The starting design was a 90-residue minibinder of four helices, which had no reliably predicted position on its target, a bacterial ArsR family transcriptional regulator. All structures and outcomes described here were computed rather than measured, and real binding may differ.

Target sequence: MDKVVNEVIVNKVAAALPEEEILYDVAELFKVFGDSTRIRIICALFESEMCVYDLAACLEMTQSAISHQLRILKQANLVKFRRDGKLMYYSLDDEHVKQIFDAGYKHVIE

Starting binder sequence: RFDVNDPEFLREFMRELRALAAYLRRRGDRRGARLVSDFIEDFRENEYTNQEFFDAFTAFMMELDDAALDEEELDDLERFLLRFLRIFDQ

Folding the sequences together gives this model.
Amino acid sequence: MDKVVNEVIVNKVAAALPEEEILYDVAELFKVFGDSTRIRIICALFESEMCVYDLAACLEMTQSAISHQLRILKQANLVKFRRDGKLMYYSLDDEHVKQIFDAGYKHVIE
Amino acid sequence: RFDVNDPEFLREFMRELRALAAYLRRRGDRRGARLVSDFIEDFRENEYTNQEFFDAFTAFMMELDDAALDEEELDDLERFLLRFLRIFDQ
Repeated sequence: MDKVVNEVIVNKVAAALPEEEILYDVAELFKVFGDSTRIRIICALFESEMCVYDLAACLEMTQSAISHQLRILKQANLVKFRRDGKLMYYSLDDEHVKQIFDAGYKHVIE
Repeated sequence: RFDVNDPEFLREFMRELRALAAYLRRRGDRRGARLVSDFIEDFRENEYTNQEFFDAFTAFMMELDDAALDEEELDDLERFLLRFLRIFDQ
């Protein structure tokens, strides 16, 4: 049997840990954020919804590259879209996406 | 130069979409197959600019991802998407 320094704290922490499945999902979420291209797309969507064409022009990327990254972001529930006639407009899925970025940004510039 | 209204592109693209629908039906992905059939019909009934088509195709592939039954289907959809997305950049 291994010894512990403080069994009371160890037991308290163990009881307070989130479920392993949730922690895994959080880790997978951060892997999606861990791409500079996807971060640039997220930042572009802070101010307004945008179509693929405008995102590509804004970020100086090809339309195919933007579309591919939007699919990854959509699969991770970080972006959503709406139809307006023949155009599709993309936006951040909810306010948490910006909050996650802001926390990381603040940490980096501190 | 890519033109969504080029007859040779249209013929090839429609052939590939019909094959995709058949593949999805064989896998039992009835929702995905219906999404493909609906996209084919909408595309045949409407004229699109390149920009409009690109936006519609991107959303279509996201809808197929949502309907996909498993990771094998997602991988196959990824291969289909990437093949055509590069054509659109011409």

## Trial 1: E47D

E47D shortened an acidic side chain in a binder loop. With the binder's position uncertain, Glu47 had no assignable partner. Predicted binding was essentially unchanged, and the starting design was retained. Asp47 offered the same charge with less reach, and the binder still had no definite place on the target.

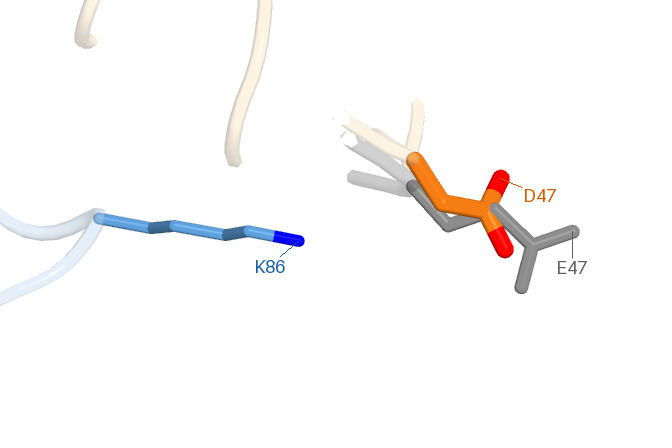
E47D near target Lys86, with the old side chain in gray, the new one in orange and the target in blue. Here and below, any dashes link polar atoms that lie close in one sampled model; the text goes by what most predictions agree on, which may be fewer bonds.

## Trial 2: T58V + A59G

In helix 3, T58V + A59G exchanged a hydroxyl for a methyl group and removed the neighboring side chain. Neither original residue had established contacts. The pair was computed to be neutral and was set aside. Val58 rested against target Ser67, while Gly59 only grazed target Arg83 and Met88, perhaps too little contact to matter.

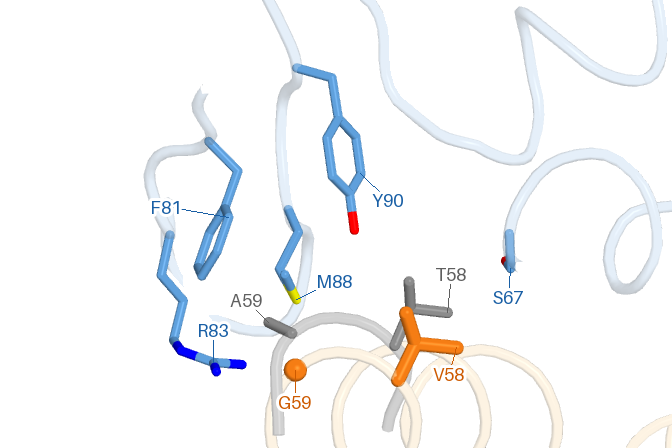
T58V and A59G with target Ser67, Phe81, Arg83, Met88 and Tyr90.

## Trial 3: E52W + A59I + E78Q

E52W + A59I + E78Q enlarged two side chains in helix 3 and removed a charge from helix 4, all at positions still without defined partners. This variant was predicted to bind worse than the start and was dropped. It could not be placed reliably either, so no contacts explained the decline.

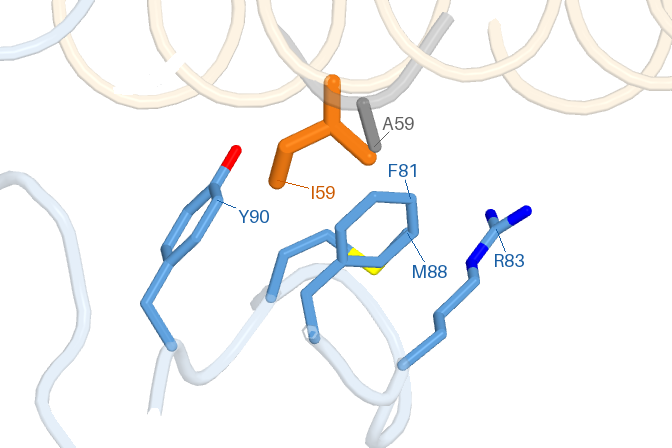
A59I with target Phe81, Arg83, Met88 and Tyr90.

## Trial 4: Q51I + D55S + L81F

Q51I + D55S + L81F made helix 3 more hydrophobic and less acidic, and put an aromatic ring on helix 4. The old residues had no dependable contacts. The combination was computed to be favorable and became the best design so far.

The binder now took up a defined position. Ile51 packed against target Tyr53, while Ser55 touched target Leu87 and hydrogen-bonded to the backbone of Met88 in the same strand. Binder Phe81 lay against Ser67 and Arg71 on a target helix. Support from both binder helices probably settled the orientation, although no single mutation could be credited.

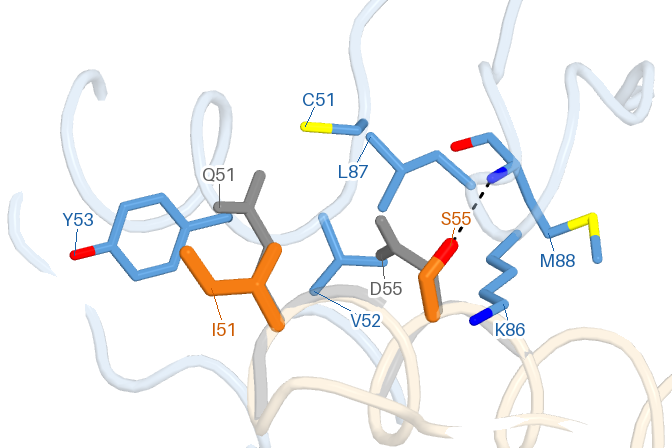
Q51I and D55S among target residues including Tyr53, Leu87 and Met88.

## Trial 5: N46Y + M62W + D65W + L85Q

N46Y + M62W + D65W + L85Q reached across the interface. In helix 3, Met62 nestled among target Leu70, Arg71, Lys74, Phe81 and Tyr90, and Asp65 formed a salt bridge with target Arg71 and a hydrogen bond with Gln75. Loop residue Asn46 touched target Lys86, and Leu85 in helix 4 touched target Ser64.

The variant was predicted to bind far worse and was discarded. It no longer docked in a definite way. Rigid tryptophans may have fitted poorly where a flexible methionine and a complementary charge had been, but the other mutations could also have contributed.

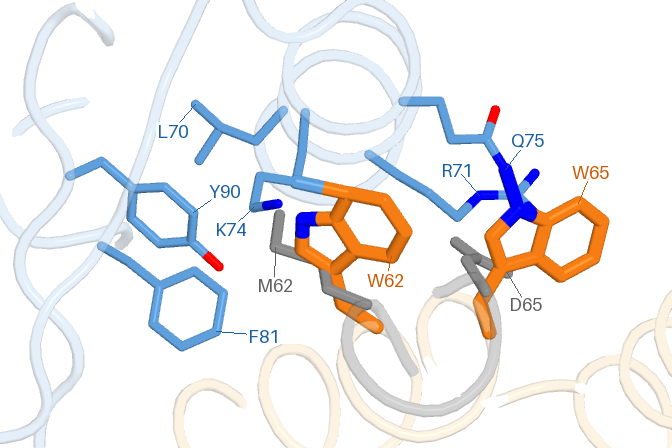
M62W and D65W with target Leu70, Arg71, Lys74, Gln75, Phe81 and Tyr90.

## Trial 6: A56S + E78D

A56S + E78D added a hydroxyl to helix 3 and shortened an acid in helix 4. Ala56 had only brushed target Lys86 and Met88, whereas Glu78 hydrogen-bonded to target His68 and paired with target Arg71. The new design was predicted to bind better, and both mutations were carried forward.

Ser56 made a hydrogen bond to the backbone of target Lys86, and Asp78 kept the glutamate's partners. The added bond was a plausible source of the gain, though its effect was not isolated.

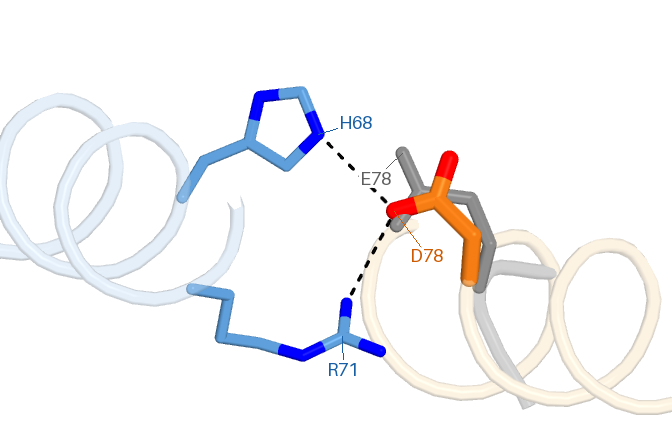
E78D with target His68 and Arg71.

## Trial 7: A59M + E63Y + F81H + D89K

A59M + E63Y + F81H + D89K altered both contacting helices. In helix 3, Ala59 sat against target Phe81 and Met88, and Glu63 formed a salt bridge with target Arg83. In helix 4, binder Phe81 covered target Ser67, His68 and Arg71, while Asp89 touched target Thr62 and hydrogen-bonded to Ser64.

The set was computed to be strongly unfavorable and was rejected. No trustworthy arrangement of the complex remained. Crowding at position 59 and removal of the acidic contacts were possible causes, as was the smaller, more polar ring of histidine.

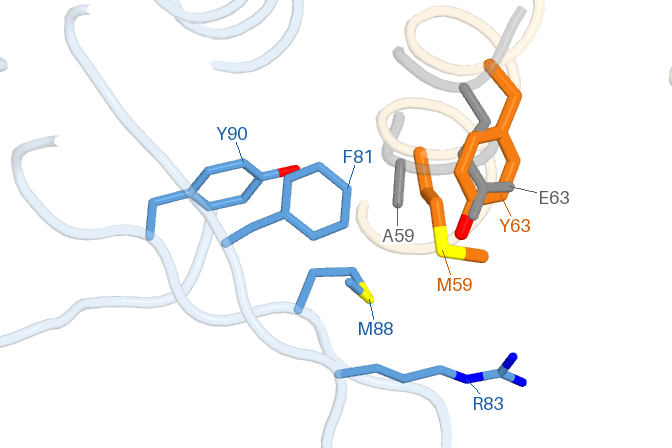
A59M and E63Y with target Phe81, Arg83, Met88 and Tyr90.

## Trial 8: F54H + A59W + E63Y

F54H + A59W + E63Y lay entirely in helix 3. Phe54 had leaned on target Gln63, Ala59 on target Phe81 and Met88, and Glu63 had paired with target Arg83. Predicted to bind far worse, this variant was also discarded.

The binder's placement was again uncertain. Every enlargement of Ala59 had accompanied a decline, suggesting little room there. None was tested alone, however, and both this trial and the previous one included E63Y.

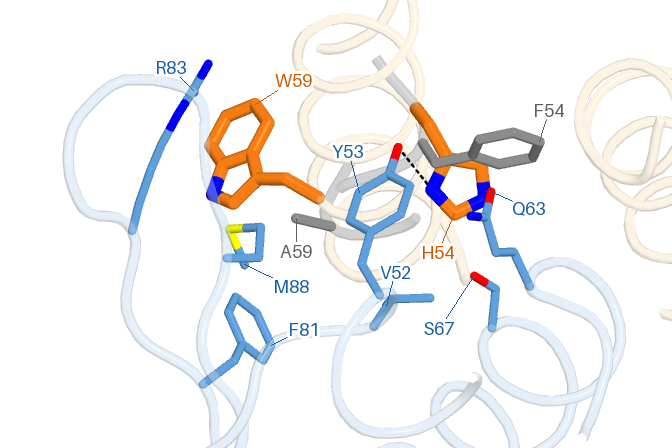
F54H and A59W among target residues including Gln63, Phe81, Arg83 and Met88.

## Trial 9: E63K + F81W

E63K + F81W reversed the charge that paired with target Arg83 and enlarged the ring lying on target Ser67, His68 and Arg71. The change was computed to be unfavorable and was not kept.

Trp81 retained the same partners. Lys63 touched target Phe81 but brought a positive charge close to Arg83. Elsewhere, binder Ser56 lost its hydrogen bond and binder Met61 lost contact with target Arg71. Trading a salt bridge for repulsion was a likely cost, although the larger ring may have shared responsibility.

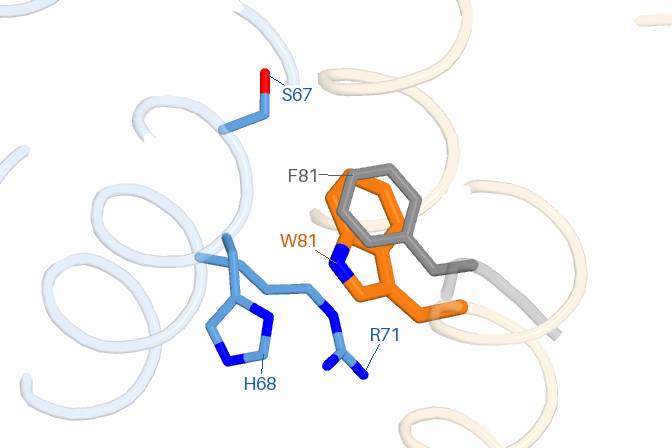
Binder F81W with target Ser67, His68 and Arg71.

## Trial 10: S55D

S55D restored the original aspartate in helix 3, where serine touched target Leu87 and bonded to the Met88 backbone. Predicted binding hardly moved, so Ser55 stayed.

Asp55 instead hydrogen-bonded to the backbone of target Val52 and lay against Val52, Leu87 and Met88. Binder Leu85 also gained a backbone hydrogen bond with target Ser64. The new contacts apparently compensated for the old, implying that serine was not essential here.

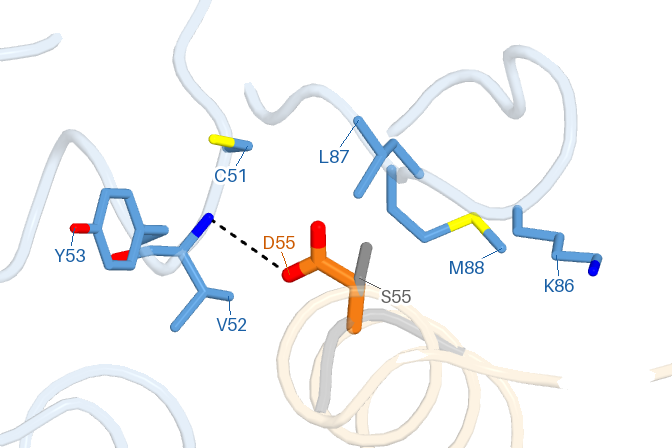
S55D among target residues including Val52, Leu87 and Met88.

## Trial 11: N46F

N46F placed an aromatic ring in the binder loop, where Asn46 rested against target Lys86. The mutant was predicted to bind worse, and asparagine was retained. Despite its size, Phe46 scarcely reached Lys86. A compact polar side chain probably suited this charged loop of the target better than a hydrophobic ring.

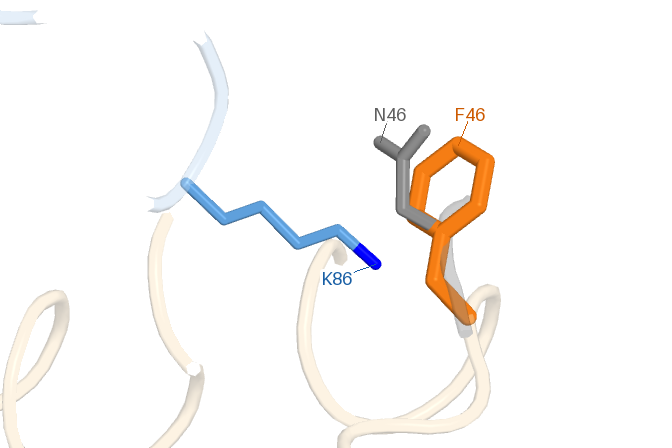
N46F beside target Lys86.

## Trial 12: A19E + I51Q + S56A + F84L

A19E + I51Q + S56A + F84L reverted Ile51, which touched target Tyr53, and Ser56, which bonded to the target's Lys86 backbone. Ala19 in helix 1 and Phe84 in helix 4 had no steady target contacts. The computed effect was neutral, leaving the best design so far in place.

Gln51 still met Tyr53, and Glu19 and Leu84 stayed out of contact. Ala56 lacked the hydrogen bond, and binder Glu63 lost its salt bridge with target Arg83. The contacts did not explain why these losses were tolerated.

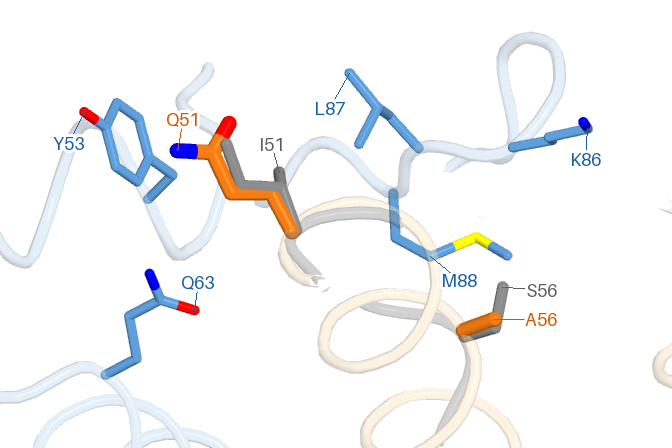
I51Q and S56A with target Tyr53, Gln63, Lys86, Leu87 and Met88.

## Trial 13: F80Y

F80Y added a hydroxyl to a helix 4 ring that made no lasting contact with the target. The mutation was computed to be favorable and was adopted. Tyr80 did not engage the target either, and binder Met61 lost its contact with target Arg71. The interface thus offered no explanation, though an effect on the binder's own fold was possible.

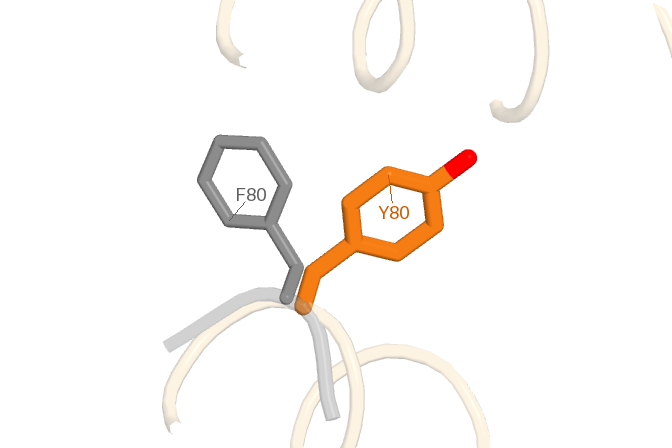
F80Y, with no target residue close enough to be drawn.

## Trial 14: R44Y + F84L

R44Y + F84L replaced residues in helices 2 and 4, neither in steady contact with the target. The variant was predicted to bind about equally well and was not retained.

The new side chains also found no partners, but other contacts shifted. Binder Met61 regained target Arg71, and Leu85 gained a backbone hydrogen bond with target Ser64. Meanwhile, Ser56 lost its bond to target Lys86, and binder Phe81 left target Ser67 and His68. These changes may have cancelled out.

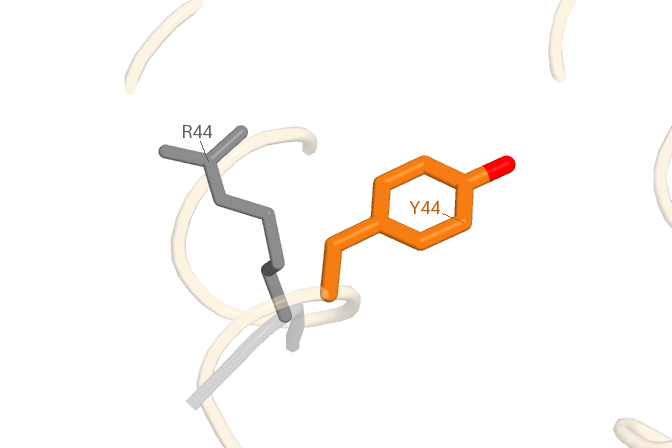
R44Y, with no target residue near enough to show.

## Trial 15: E71R

E71R reversed the charge of binder Glu71, a helix 4 residue without a regular target partner. It made no appreciable difference to predicted binding, and glutamate stayed. The arginine likewise remained outside the interface, which probably explained why either charge was tolerated.

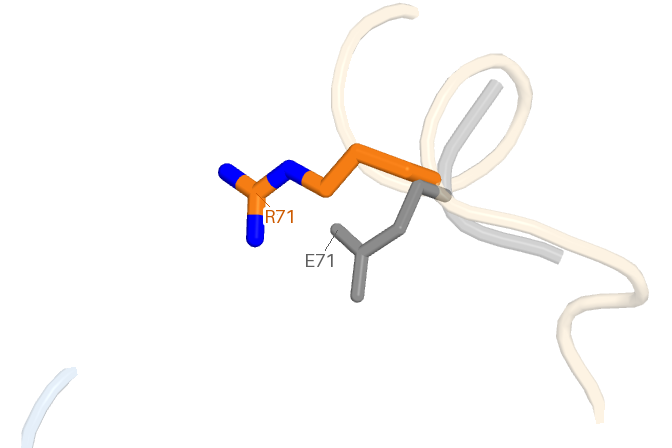
Binder E71R, with no target residue within drawing range.

## Trial 16: E41R + E47D + L69Q + D78E

In E41R + E47D + L69Q + D78E, Glu41 of helix 2 and Leu69 of a loop had no steady target contacts. Glu47 made a backbone hydrogen bond with target Lys86, and Asp78 at this stage held only its salt bridge with target Arg71. The variant was predicted to bind better, and all four mutations were kept.

Glu78 preserved the salt bridge and also hydrogen-bonded to target His68. Asp47 maintained the backbone bond, while Arg41 and Gln69 remained out of contact. Glutamate's longer reach may have helped in this setting, but aspartate had reached His68 in trial 6, and the gain could not be assigned to one mutation.

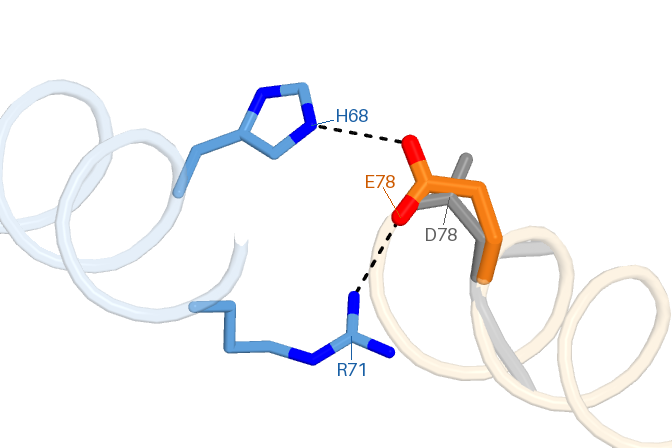
D78E with target His68 and Arg71.

## The final design

The design from trial 16 was the best overall and was predicted to bind far better than the start, with a confidently modelled interface. It carried E41R + E47D + Q51I + D55S + A56S + L69Q + F80Y + L81F, position 78 having returned to glutamate.

Final binder sequence: RFDVNDPEFLREFMRELRALAAYLRRRGDRRGARLVSDFIRDFRENDYTNIEFFSSFTAFMMELDDAAQDEEELDDLERYFLRFLRIFDQ

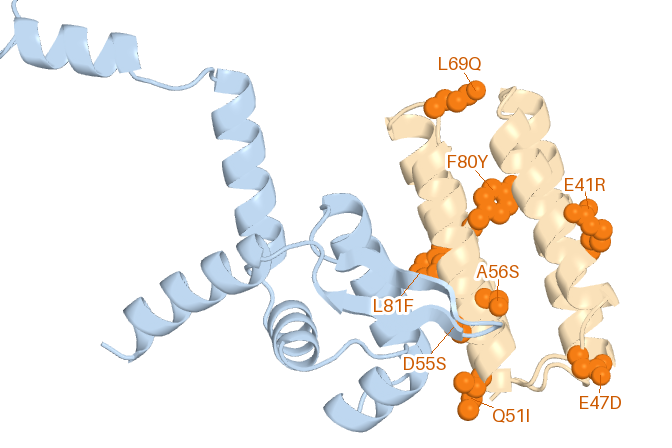
The final complex, with the target in pale blue, the binder in pale orange and side chains that differ from the start as orange spheres.

## What the target wants from a binder

The predictions favored an interface carried by helices 3 and 4. Its hydrophobic packing came from Phe54 against target Val52, Gln63 and Ser67, a small Ala59 against target Phe81 and Met88, a flexible Met62 between the target's helix and strands, and an aromatic binder Phe81 over target Ser67, His68 and Arg71.

Around this packing, the favored designs matched basic target residues with acids: Glu63 with Arg83, Asp65 and Glu78 with Arg71, and Asp66 with Lys74. Small polar side chains at binder positions 55, 56, 58 and 89 supplied hydrogen bonds, and Ile51 covered target Tyr53, although positions 51, 55 and 56 tolerated alternatives.

The predictions argued directly against phenylalanine at binder position 46. Less certainly, because the mutations came in groups, they disfavored bulky replacements at 59, 62 and 65, and an aromatic or positive residue at 63, facing target Arg83.